# Side-chain replacements in a minibinder against a Bacillales nucleotide-binding domain-containing protein

The site on this target, a nucleotide-binding domain-containing protein from Bacillales, mixes nonpolar side chains with acidic, basic and neutral polar ones across strands, loops and helices. A binder has to cover such a surface while giving new partners to any polar groups that it takes out of water. The starting design is a helical minibinder of 65 residues.

Target sequence: MIEKSALFGRNVRQTEEFIEHKFDVDIRYHLKIDCIVKQDGFRNKFLRNILRDKLPLKANKSLEFFITENEFETLSKDDEDNLYYEVYWKVLNRGEEAIRRDCIRGQIVRDKGTHKKFESTNFKGEHYVECYIVYKNVCVAKDRIKVPISTIN

Starting binder sequence: NKELIALLKKQLAKGKKNPEKSADYLSEVISNPAGMKAFQKYFKEIADMEFDEQMEYLIKEAEAQ

Predicted complex (target, then binder):
């Protein structure tokens, strides 16, 4: 009757989460994120500038994602009800290396209070980072940035 | 804010000595809540500037407050 251990031990590799499955979504505010790319021996560049200038993003770099524009915060900071909102991050790794390493990720994780997300470029791929603003269980703003990692010899 | 100005001047001085580490110094600025707010407020103006120019811009604006 039972070869259940082989079947029950098999993991379904459904790691990506979607914000609309966790919260009602009503995007009403502008949100923009960017990333400080920490490259050895070079002055910093923002990821959006690297992408605009069509420069390669090499592996083995430190990335610090942060919010550059938060309209919800700006418009609500004088509100009398002391607005509380949450920040969430999603890091989605894509490509053959992500699959091979079993490292697709894509979970939506609450920010630790810093409004920043630290990552490392470990392998080649067309990755994404998303950020969400959640207020009273409604996602009211979001932004996504591409993280295309290449290896250059 | 005197504390913000002190932070910005400290990171500017570090950046002049070690320009190749300016990303770390910028990270210190945005790790401070007042630094993050100042950076966000002026991001459109300073995003394309070099690190030293960014710090000088933010110091000037903070001293004008």
């Amino acid at each position: 009757m039972i070869e259940k251990s082989a079947l029950f031990g098999r993991n379904v590799r459904q790691t990506e989460e979607f914000i609309e499955h966790k919260f009602d979504v009503d995007i009403r505010y502008h949100l923009k994120i960017d990333c400080i790319v920490k490259q050895d021996g070079f002055r910093n560049k923002f990821l959006r500038n690297i992408l605009r200038d069509k420069l390669p993003l090499k592996a083995n770099k430190s990335l610090e994602f942060f919010i550059t524009e938060n309209e919800f915060e700006t418009l609500s900071k004088d509100d009398e009800d002391n607005l509380y909102y949450e920040v969430y991050w999603k890091v989605l790794n894509r490509g053959e290396e992500a699959i091979r390493r079993d490292c697709i990720r894509g979970q939506i994780v609450r920010d630790k209070g810093t409004h920043k997300k630290f990552e490392s470029t470990n392998f080649k791929g067309e990755h994404y980072v998303e950020c969400y603003i959640v207020y009273k269980n409604v996602c009211v703003a979001k932004d996504r940035i591409k993280v295309p990692i290449s290896t250059i010899n | 804010n005197k504390e913000l100005i002190a932070l910005l001047k400290k990171q500017l001085a570090k950046g002049k000595k070690n320009p190749e580490k300016s990303a770390d110094y910028l990270s210190e600025v945005i790790s401070n809540p007042a630094g993050m707010k100042a950076f966000q407020k002026y991001f459109k103006e300073i995003a394309d500037m070099e690190f030293d120019e960014q710090m000088e811009y933010l110091i000037k604006e903070a001293e004008a407050q």

All structures and outcomes described here are computed from models of the interface, and none is measured. Each trial makes several replacements in the best design so far and is compared with that design.

## 1. V29I/F43Y/Q54M

The predicted binding outlook for V29I/F43Y/Q54M is positive. In helix 3, binder Y43 keeps the phenylalanine's packing against target F46 and T68 and adds a hydrogen bond to target D34, a good partner for a hydroxyl. In helix 4, binder M54 rests on target F46, which the glutamine only grazes. Position 29 makes no lasting target contact either way. The hydrogen bond and the nonpolar packing may both contribute, and all three replacements are carried forward.

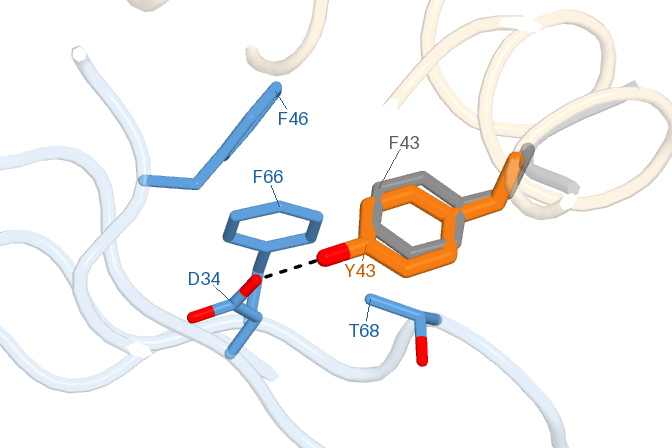
F43Y is shown with the old side chain in gray, the new one in orange, and target D34, F46, F66 and T68 in blue. Here and below, any dashes link polar atoms that lie close in one sampled model; the text goes by what most predictions agree on, which may be fewer bonds.

## 2. S27H/I30Y/K37E

The bottom line on S27H/I30Y/K37E is far poorer predicted binding. In helix 2, binder S27 originally hydrogen-bonds to target E64, and binder I30 lies against target I36, E64, F66 and K116. Binder K37 has no stable partner. The variant cannot be placed reliably, so crowding by the two rings is only a possible explanation.

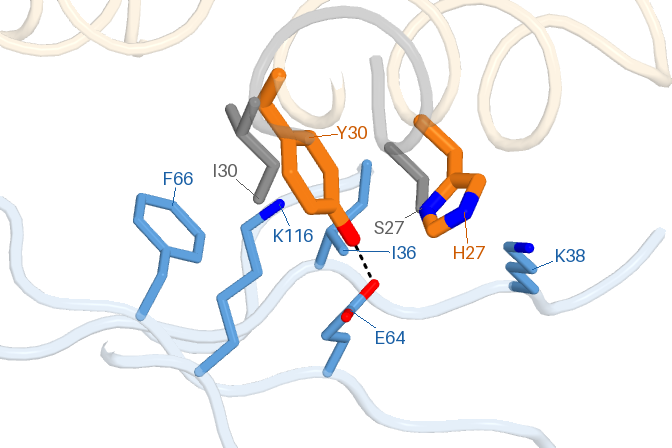
I30Y and S27H are shown with target I36, K38, E64, F66 and K116.

## 3. A23Q/S31V/M54Q

Computationally, the binder carrying A23Q/S31V/M54Q binds far less favorably than the best design so far, and no dependable complex emerges. Glutamine enlarges binder A23 where it meets target K38, valine cannot reproduce the S31 hydroxyl's bond to target K116, and M54Q removes the methionine lying on target F46. Any of these could be responsible.

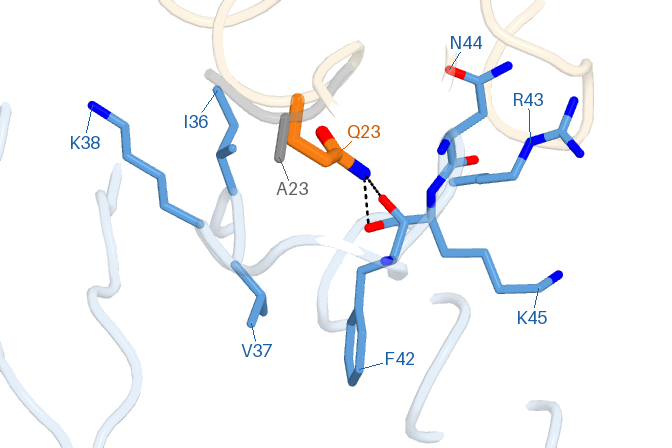
A23Q is shown with target residues including I36, K38 and N44.

## 4. D24R/Q40E

Modelled binding after D24R/Q40E is sharply reduced. Binder position 24 trades a salt bridge with target K38 for one with target D40. In helix 3, binder E40 still touches target T68 but loses the glutamine's hydrogen bond to the backbone of target I67, possibly because a carboxylate has no hydrogen to donate. Binder S31 also releases target K116, although binder E20 gains a backbone hydrogen bond with target G41.

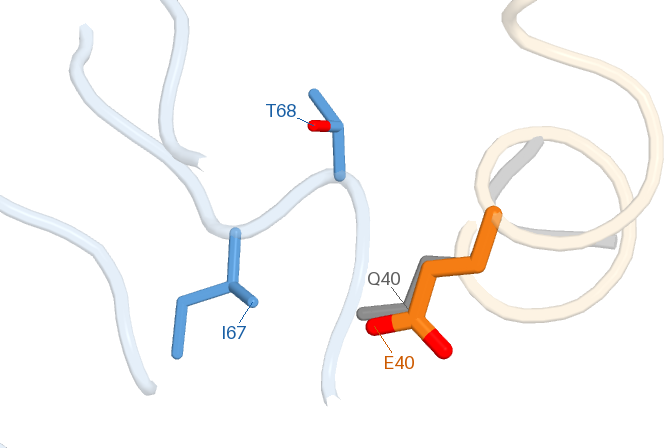
Q40E is shown with target I67 and T68.

## 5. S27T/K37D

In the S27T/K37D variant, predicted recognition of the target is poorer than in the best design so far. Binder T27 presses against target I36, K38 and E64 but lacks the serine's hydrogen bond to E64, perhaps because the added methyl reorients the hydroxyl. Binder I30 also parts from target E64, and binder K44 loses its salt bridge to target E69. Position 37 stays unengaged.

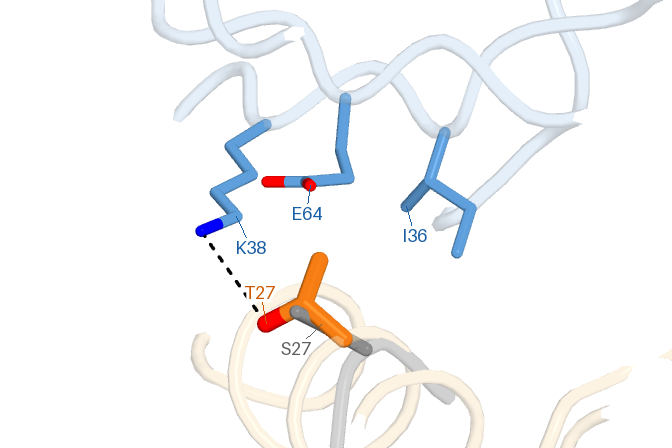
S27T is shown with target I36, K38 and E64.

## 6. A23D/M36Q/D48Y

For A23D/M36Q/D48Y, the computed outlook is strongly negative. Binder position 23 leaves target K38 for a salt bridge with target K45, while Q36 merely brushes target K116, against which the methionine packs. Binder loop residue Y48 lies on target N49 and R52 but cannot pair charges with R52 as aspartate does. The new contacts apparently fail to repay these losses.

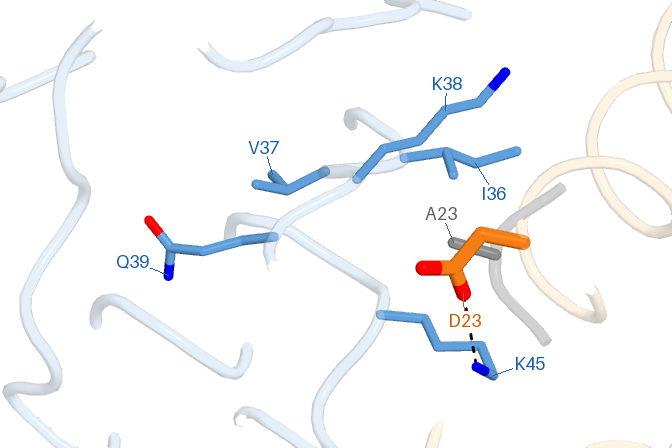
A23D is shown with target residues including K38 and K45.

## 7. L26I/A47R/E50D

The net result of L26I/A47R/E50D is improved predicted binding. In helix 2, binder I26 settles onto the nonpolar target residues I36 and F46, which leucine scarcely reaches. In helix 3, binder R47 keeps its backbone hydrogen bond to target N49 and adds one from its side chain, despite approaching the like charge of target R52. These gains plausibly outweigh the salt bridge to target R43 that is lost on shortening binder E50. All three replacements are carried forward.

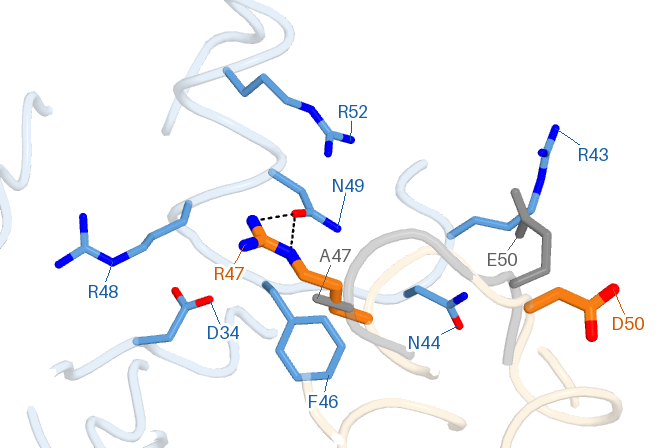
A47R and E50D are shown with target residues including R43, N49 and R52.

## 8. I30Y/R47Q/D48W

The binder carrying I30Y/R47Q/D48W is computed to bind much less favorably. Binder Y30 hydrogen-bonds to the backbone of target I67 but abandons target I36. Binder Q47 lacks the side-chain bond to target N49, and W48 exchanges the salt bridge with target R52 for packing. The binder shifts, perhaps to accommodate the larger rings, and its F39 and Y43 lift off target F46.

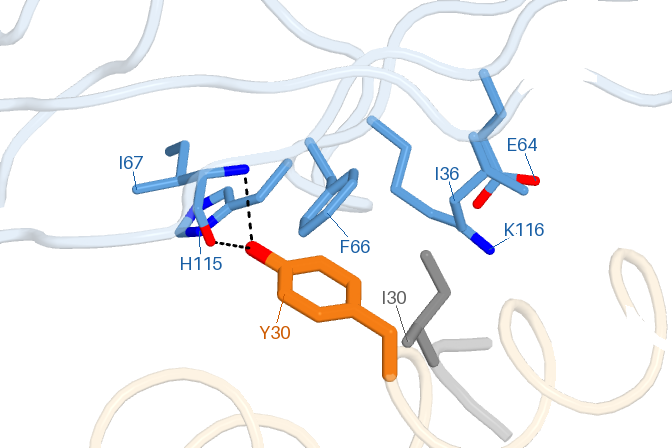
I30Y is shown with target residues including I36, F66, I67 and K116.

## 9. Q40R/R47Y

After Q40R/R47Y, binding is expected to fall steeply. Binder R40 retains the hydrogen bond to the target I67 backbone and adds a salt bridge to target E73. Binder Y47 lies against target R48 and N49 without the former hydrogen bonds to N49. The binder also moves, separating its I30 from target K116 and its Y43 from target F66, which may cost more than the ion pair returns.

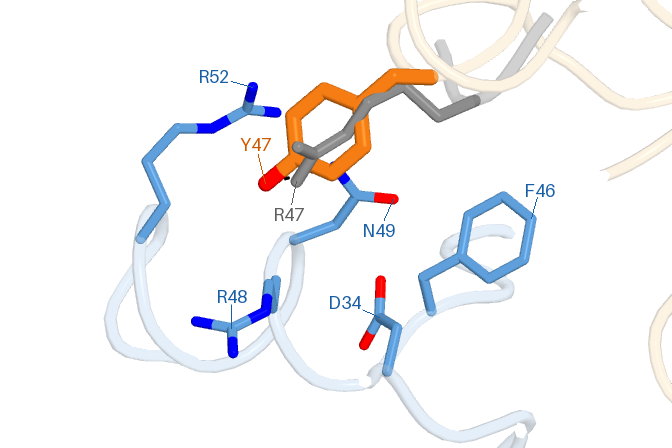
R47Y is shown with target residues including R48, N49 and R52.

## 10. I26V/Q40R

In the I26V/Q40R variant, modelled recognition is far poorer. Binder V26, one carbon smaller than isoleucine, holds target I36 but no longer reaches target F46. Binder R40 again pairs with target E73, and binder Y43 again loses target F66. Thinner coverage of the two target phenylalanines is a likely cause.

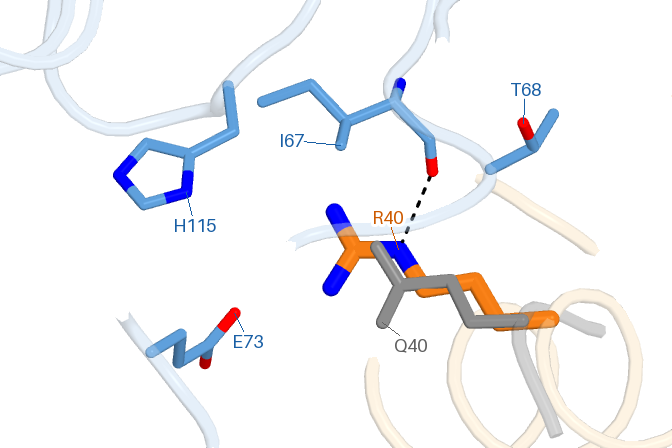
Q40R is shown with target I67, T68, E73 and H115.

## 11. D24Y/F39W/Q40F

The predicted outlook for D24Y/F39W/Q40F is very unfavorable. These aromatic replacements remove the carboxylate paired with target K38, enlarge the ring resting on target F46, and remove the amide bonded to the target I67 backbone. The variant's position on the target is too uncertain to show what the new side chains do.

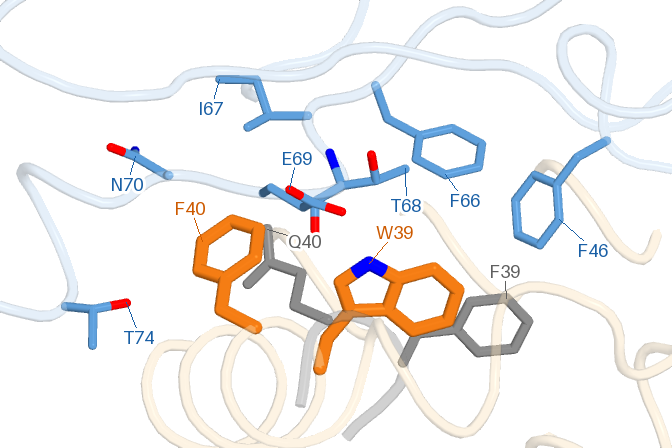
Q40F and F39W are shown with target residues including F46, F66, I67 and T68.

## 12. S27M/R47A

On balance, S27M/R47A gives poorer predicted binding. Binder M27 touches target I36 in place of the serine's hydrogen bond to target E64, and A47 keeps only the backbone bond to target N49. The binder slides, gaining contacts with target R43 and N44, while its I30 and S31 disengage from target K116. The lost polar side chains may help hold it in register.

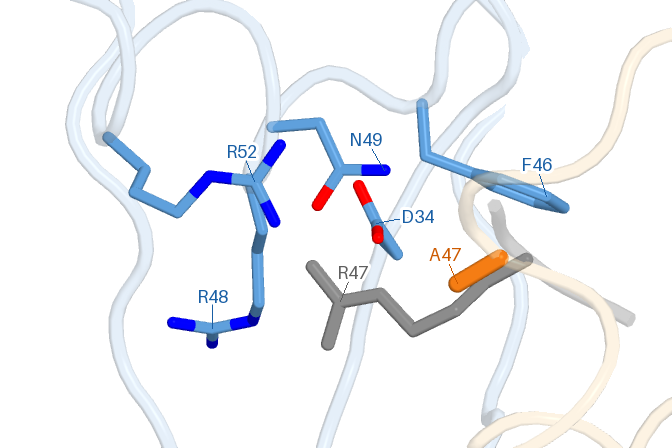
R47A is shown with target residues including N49 and R52.

## 13. A23L/Q40I/Y43F

Computationally, A23L/Q40I/Y43F compares very poorly with the best design so far. Leucine adds bulk beside target K38, isoleucine lacks the amide that bonds to the target I67 backbone, and phenylalanine lacks the hydroxyl that bonds to target D34. No trustworthy arrangement is found, so contacts cannot establish which change matters.

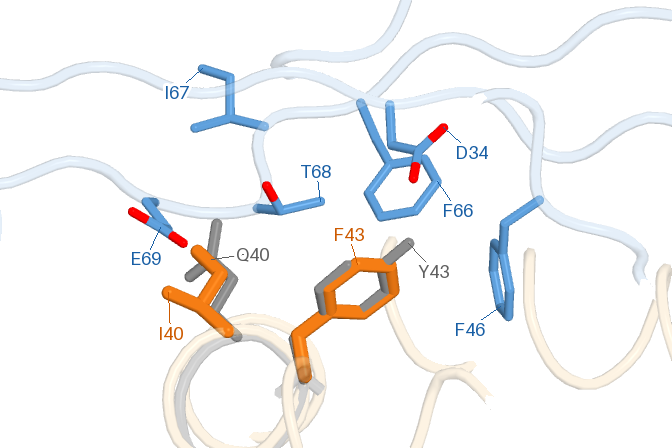
Y43F and Q40I are shown with target residues including D34, I67 and T68.

## 14. S22D/Q40R

Predicted binding after S22D/Q40R is reduced. In helix 2, binder S22 has no persistent contact, whereas D22 lies against target R43 and N44 and hydrogen-bonds to the latter's backbone and side chain. Binder R40 reaches target E73 once more. However, binder I30 loses target I36 and binder M36 loses target K116, so the polar gains may come at the expense of packing.

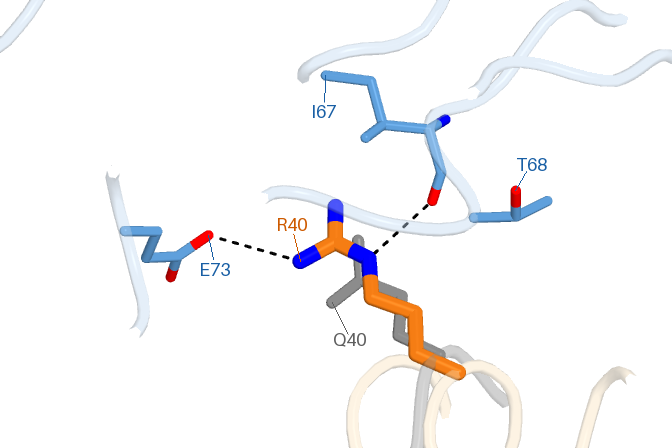
Q40R is shown with target I67, T68 and E73.

## 15. I26R/S27F/K44R

In the I26R/S27F/K44R variant, computed recognition is much poorer. The binder docks differently, with its R26 at target F18 and E20 and its F27 near target Y132 and K142. The replaced residues' contacts with target I36, F46, E64 and E69 disappear. A charge facing nonpolar residues and a ring in a serine's space plausibly disfavor the original site.

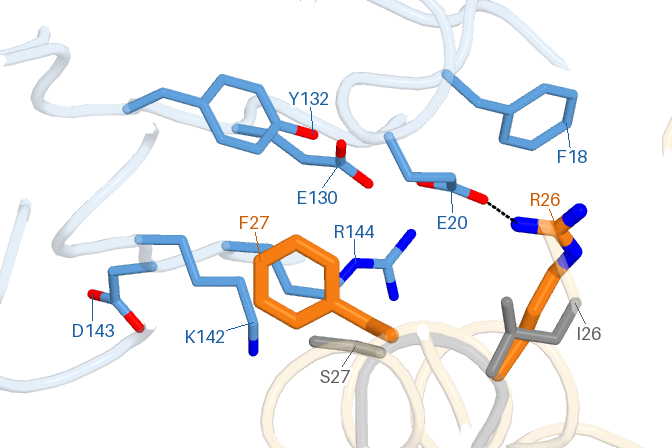
S27F and I26R are shown with target residues including F18, E20, Y132 and K142, with the old binder laid onto the new pose.

## 16. K37R/K44L/R47K

The modelled outlook for K37R/K44L/R47K is negative. In helix 3, uncharged binder L44 cannot keep the salt bridge to target E69. Binder K47 loses the side-chain bond to target N49 yet stays near target R52, so it presumably retains the repulsion without the compensation. Binder Y43 also parts from target F66, and position 37 remains without a partner.

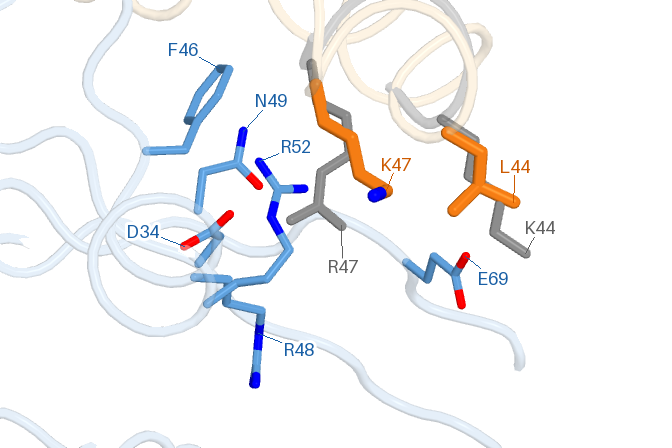
R47K and K44L are shown with target residues including N49, R52 and E69.

## 17. I30L/Y43E/D50E

The bottom line on I30L/Y43E/D50E is much weaker predicted binding. Binder L30 keeps target F66 but loses target I36 and K116. Binder E43 gives up the ring's packing on target F46 and F66 and puts a negative charge near target D34 and E69, which is probably repulsive. Binder E50 restores the salt bridge to target R43 without rescuing the design.

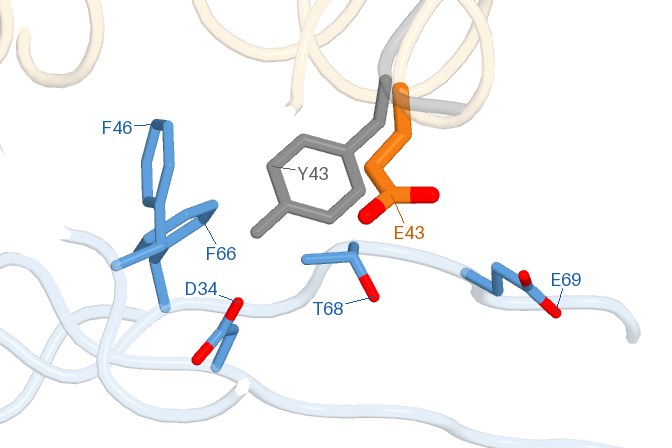
Y43E is shown with target D34, F46, F66, T68 and E69.

## 18. E20Y/S22D

Computationally, the binder carrying E20Y/S22D binds more favorably than the best design so far. Neither original residue holds a lasting contact. Binder loop residue Y20 now lies along target G41, F42 and R43, while D22 forms a salt bridge with target R43 and a hydrogen bond to the target N44 backbone. Binder P19 and I26 also engage this target loop. The contrast with trial 14, which shares S22D, could reflect the added tyrosine, the retained Q40, or both. Both replacements are carried forward.

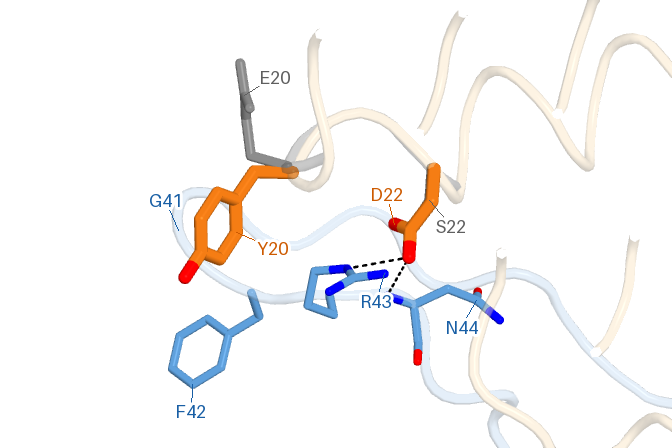
S22D and E20Y are shown with target G41, F42, R43 and N44.

## 19. D48H/F51H

Expected binding after D48H/F51H is greatly reduced. Binder H48 only skims target N49 and R52, forfeiting the aspartate's salt bridge. In helix 4, H51 loses the phenylalanine's faint contact with target R43. Binder Y20 and D22 also loosen from the target loop, and renewed packing of binder F39 on target F46 and F66 apparently does not compensate.

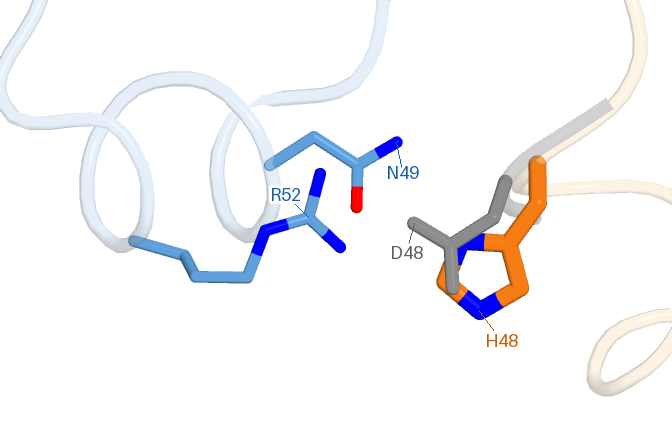
D48H is shown with target N49 and R52.

## The resulting design and what the target favors

The best design overall comes from trial 18. It carries E20Y/S22D/L26I/V29I/F43Y/A47R/E50D/Q54M and is predicted to bind far better than the starting design.

Final binder sequence: NKELIALLKKQLAKGKKNPYKDADYISEIISNPAGMKAFQKYYKEIRDMDFDEMMEYLIKEAEAQ

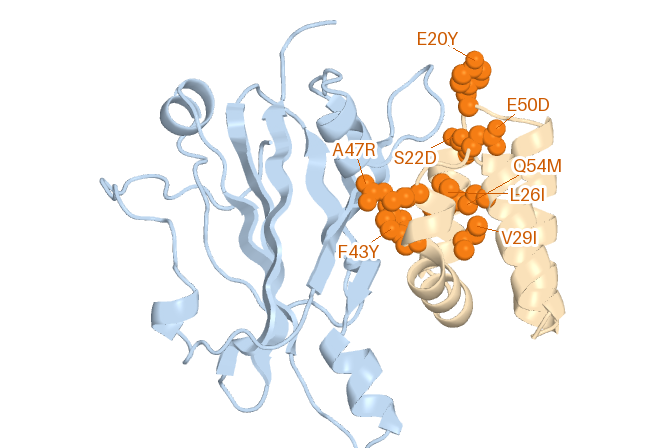
The final complex is shown with the target in pale blue, the binder in pale orange, and side chains that differ from the start as orange spheres.

Because no replacement is tested alone, the preferences at individual positions are inferences. The predictions favor closely fitted nonpolar coverage of target I36, F46 and F66, supplied by isoleucines at binder positions 26 and 30, methionines at 36 and 54, and a tyrosine at 43 whose hydroxyl also meets target D34.

Around this center, they favor small or matched polar side chains: binder A23 and D24 at target K38, S27 at target E64, S31 at target K116, Q40 at the target I67 backbone, R47 at target N49, and D48 at target R52. The target loop from G41 to N44 is best served by an aromatic residue at binder position 20 together with an aspartate at 22.

The predictions disfavor designs that add bulk at binder positions 23, 27 or 30, put a charge at 26 or 43, replace Q40, or remove the carboxylates at 24 and 48. They also weigh against gaining a peripheral salt bridge at the cost of packing in the nonpolar center.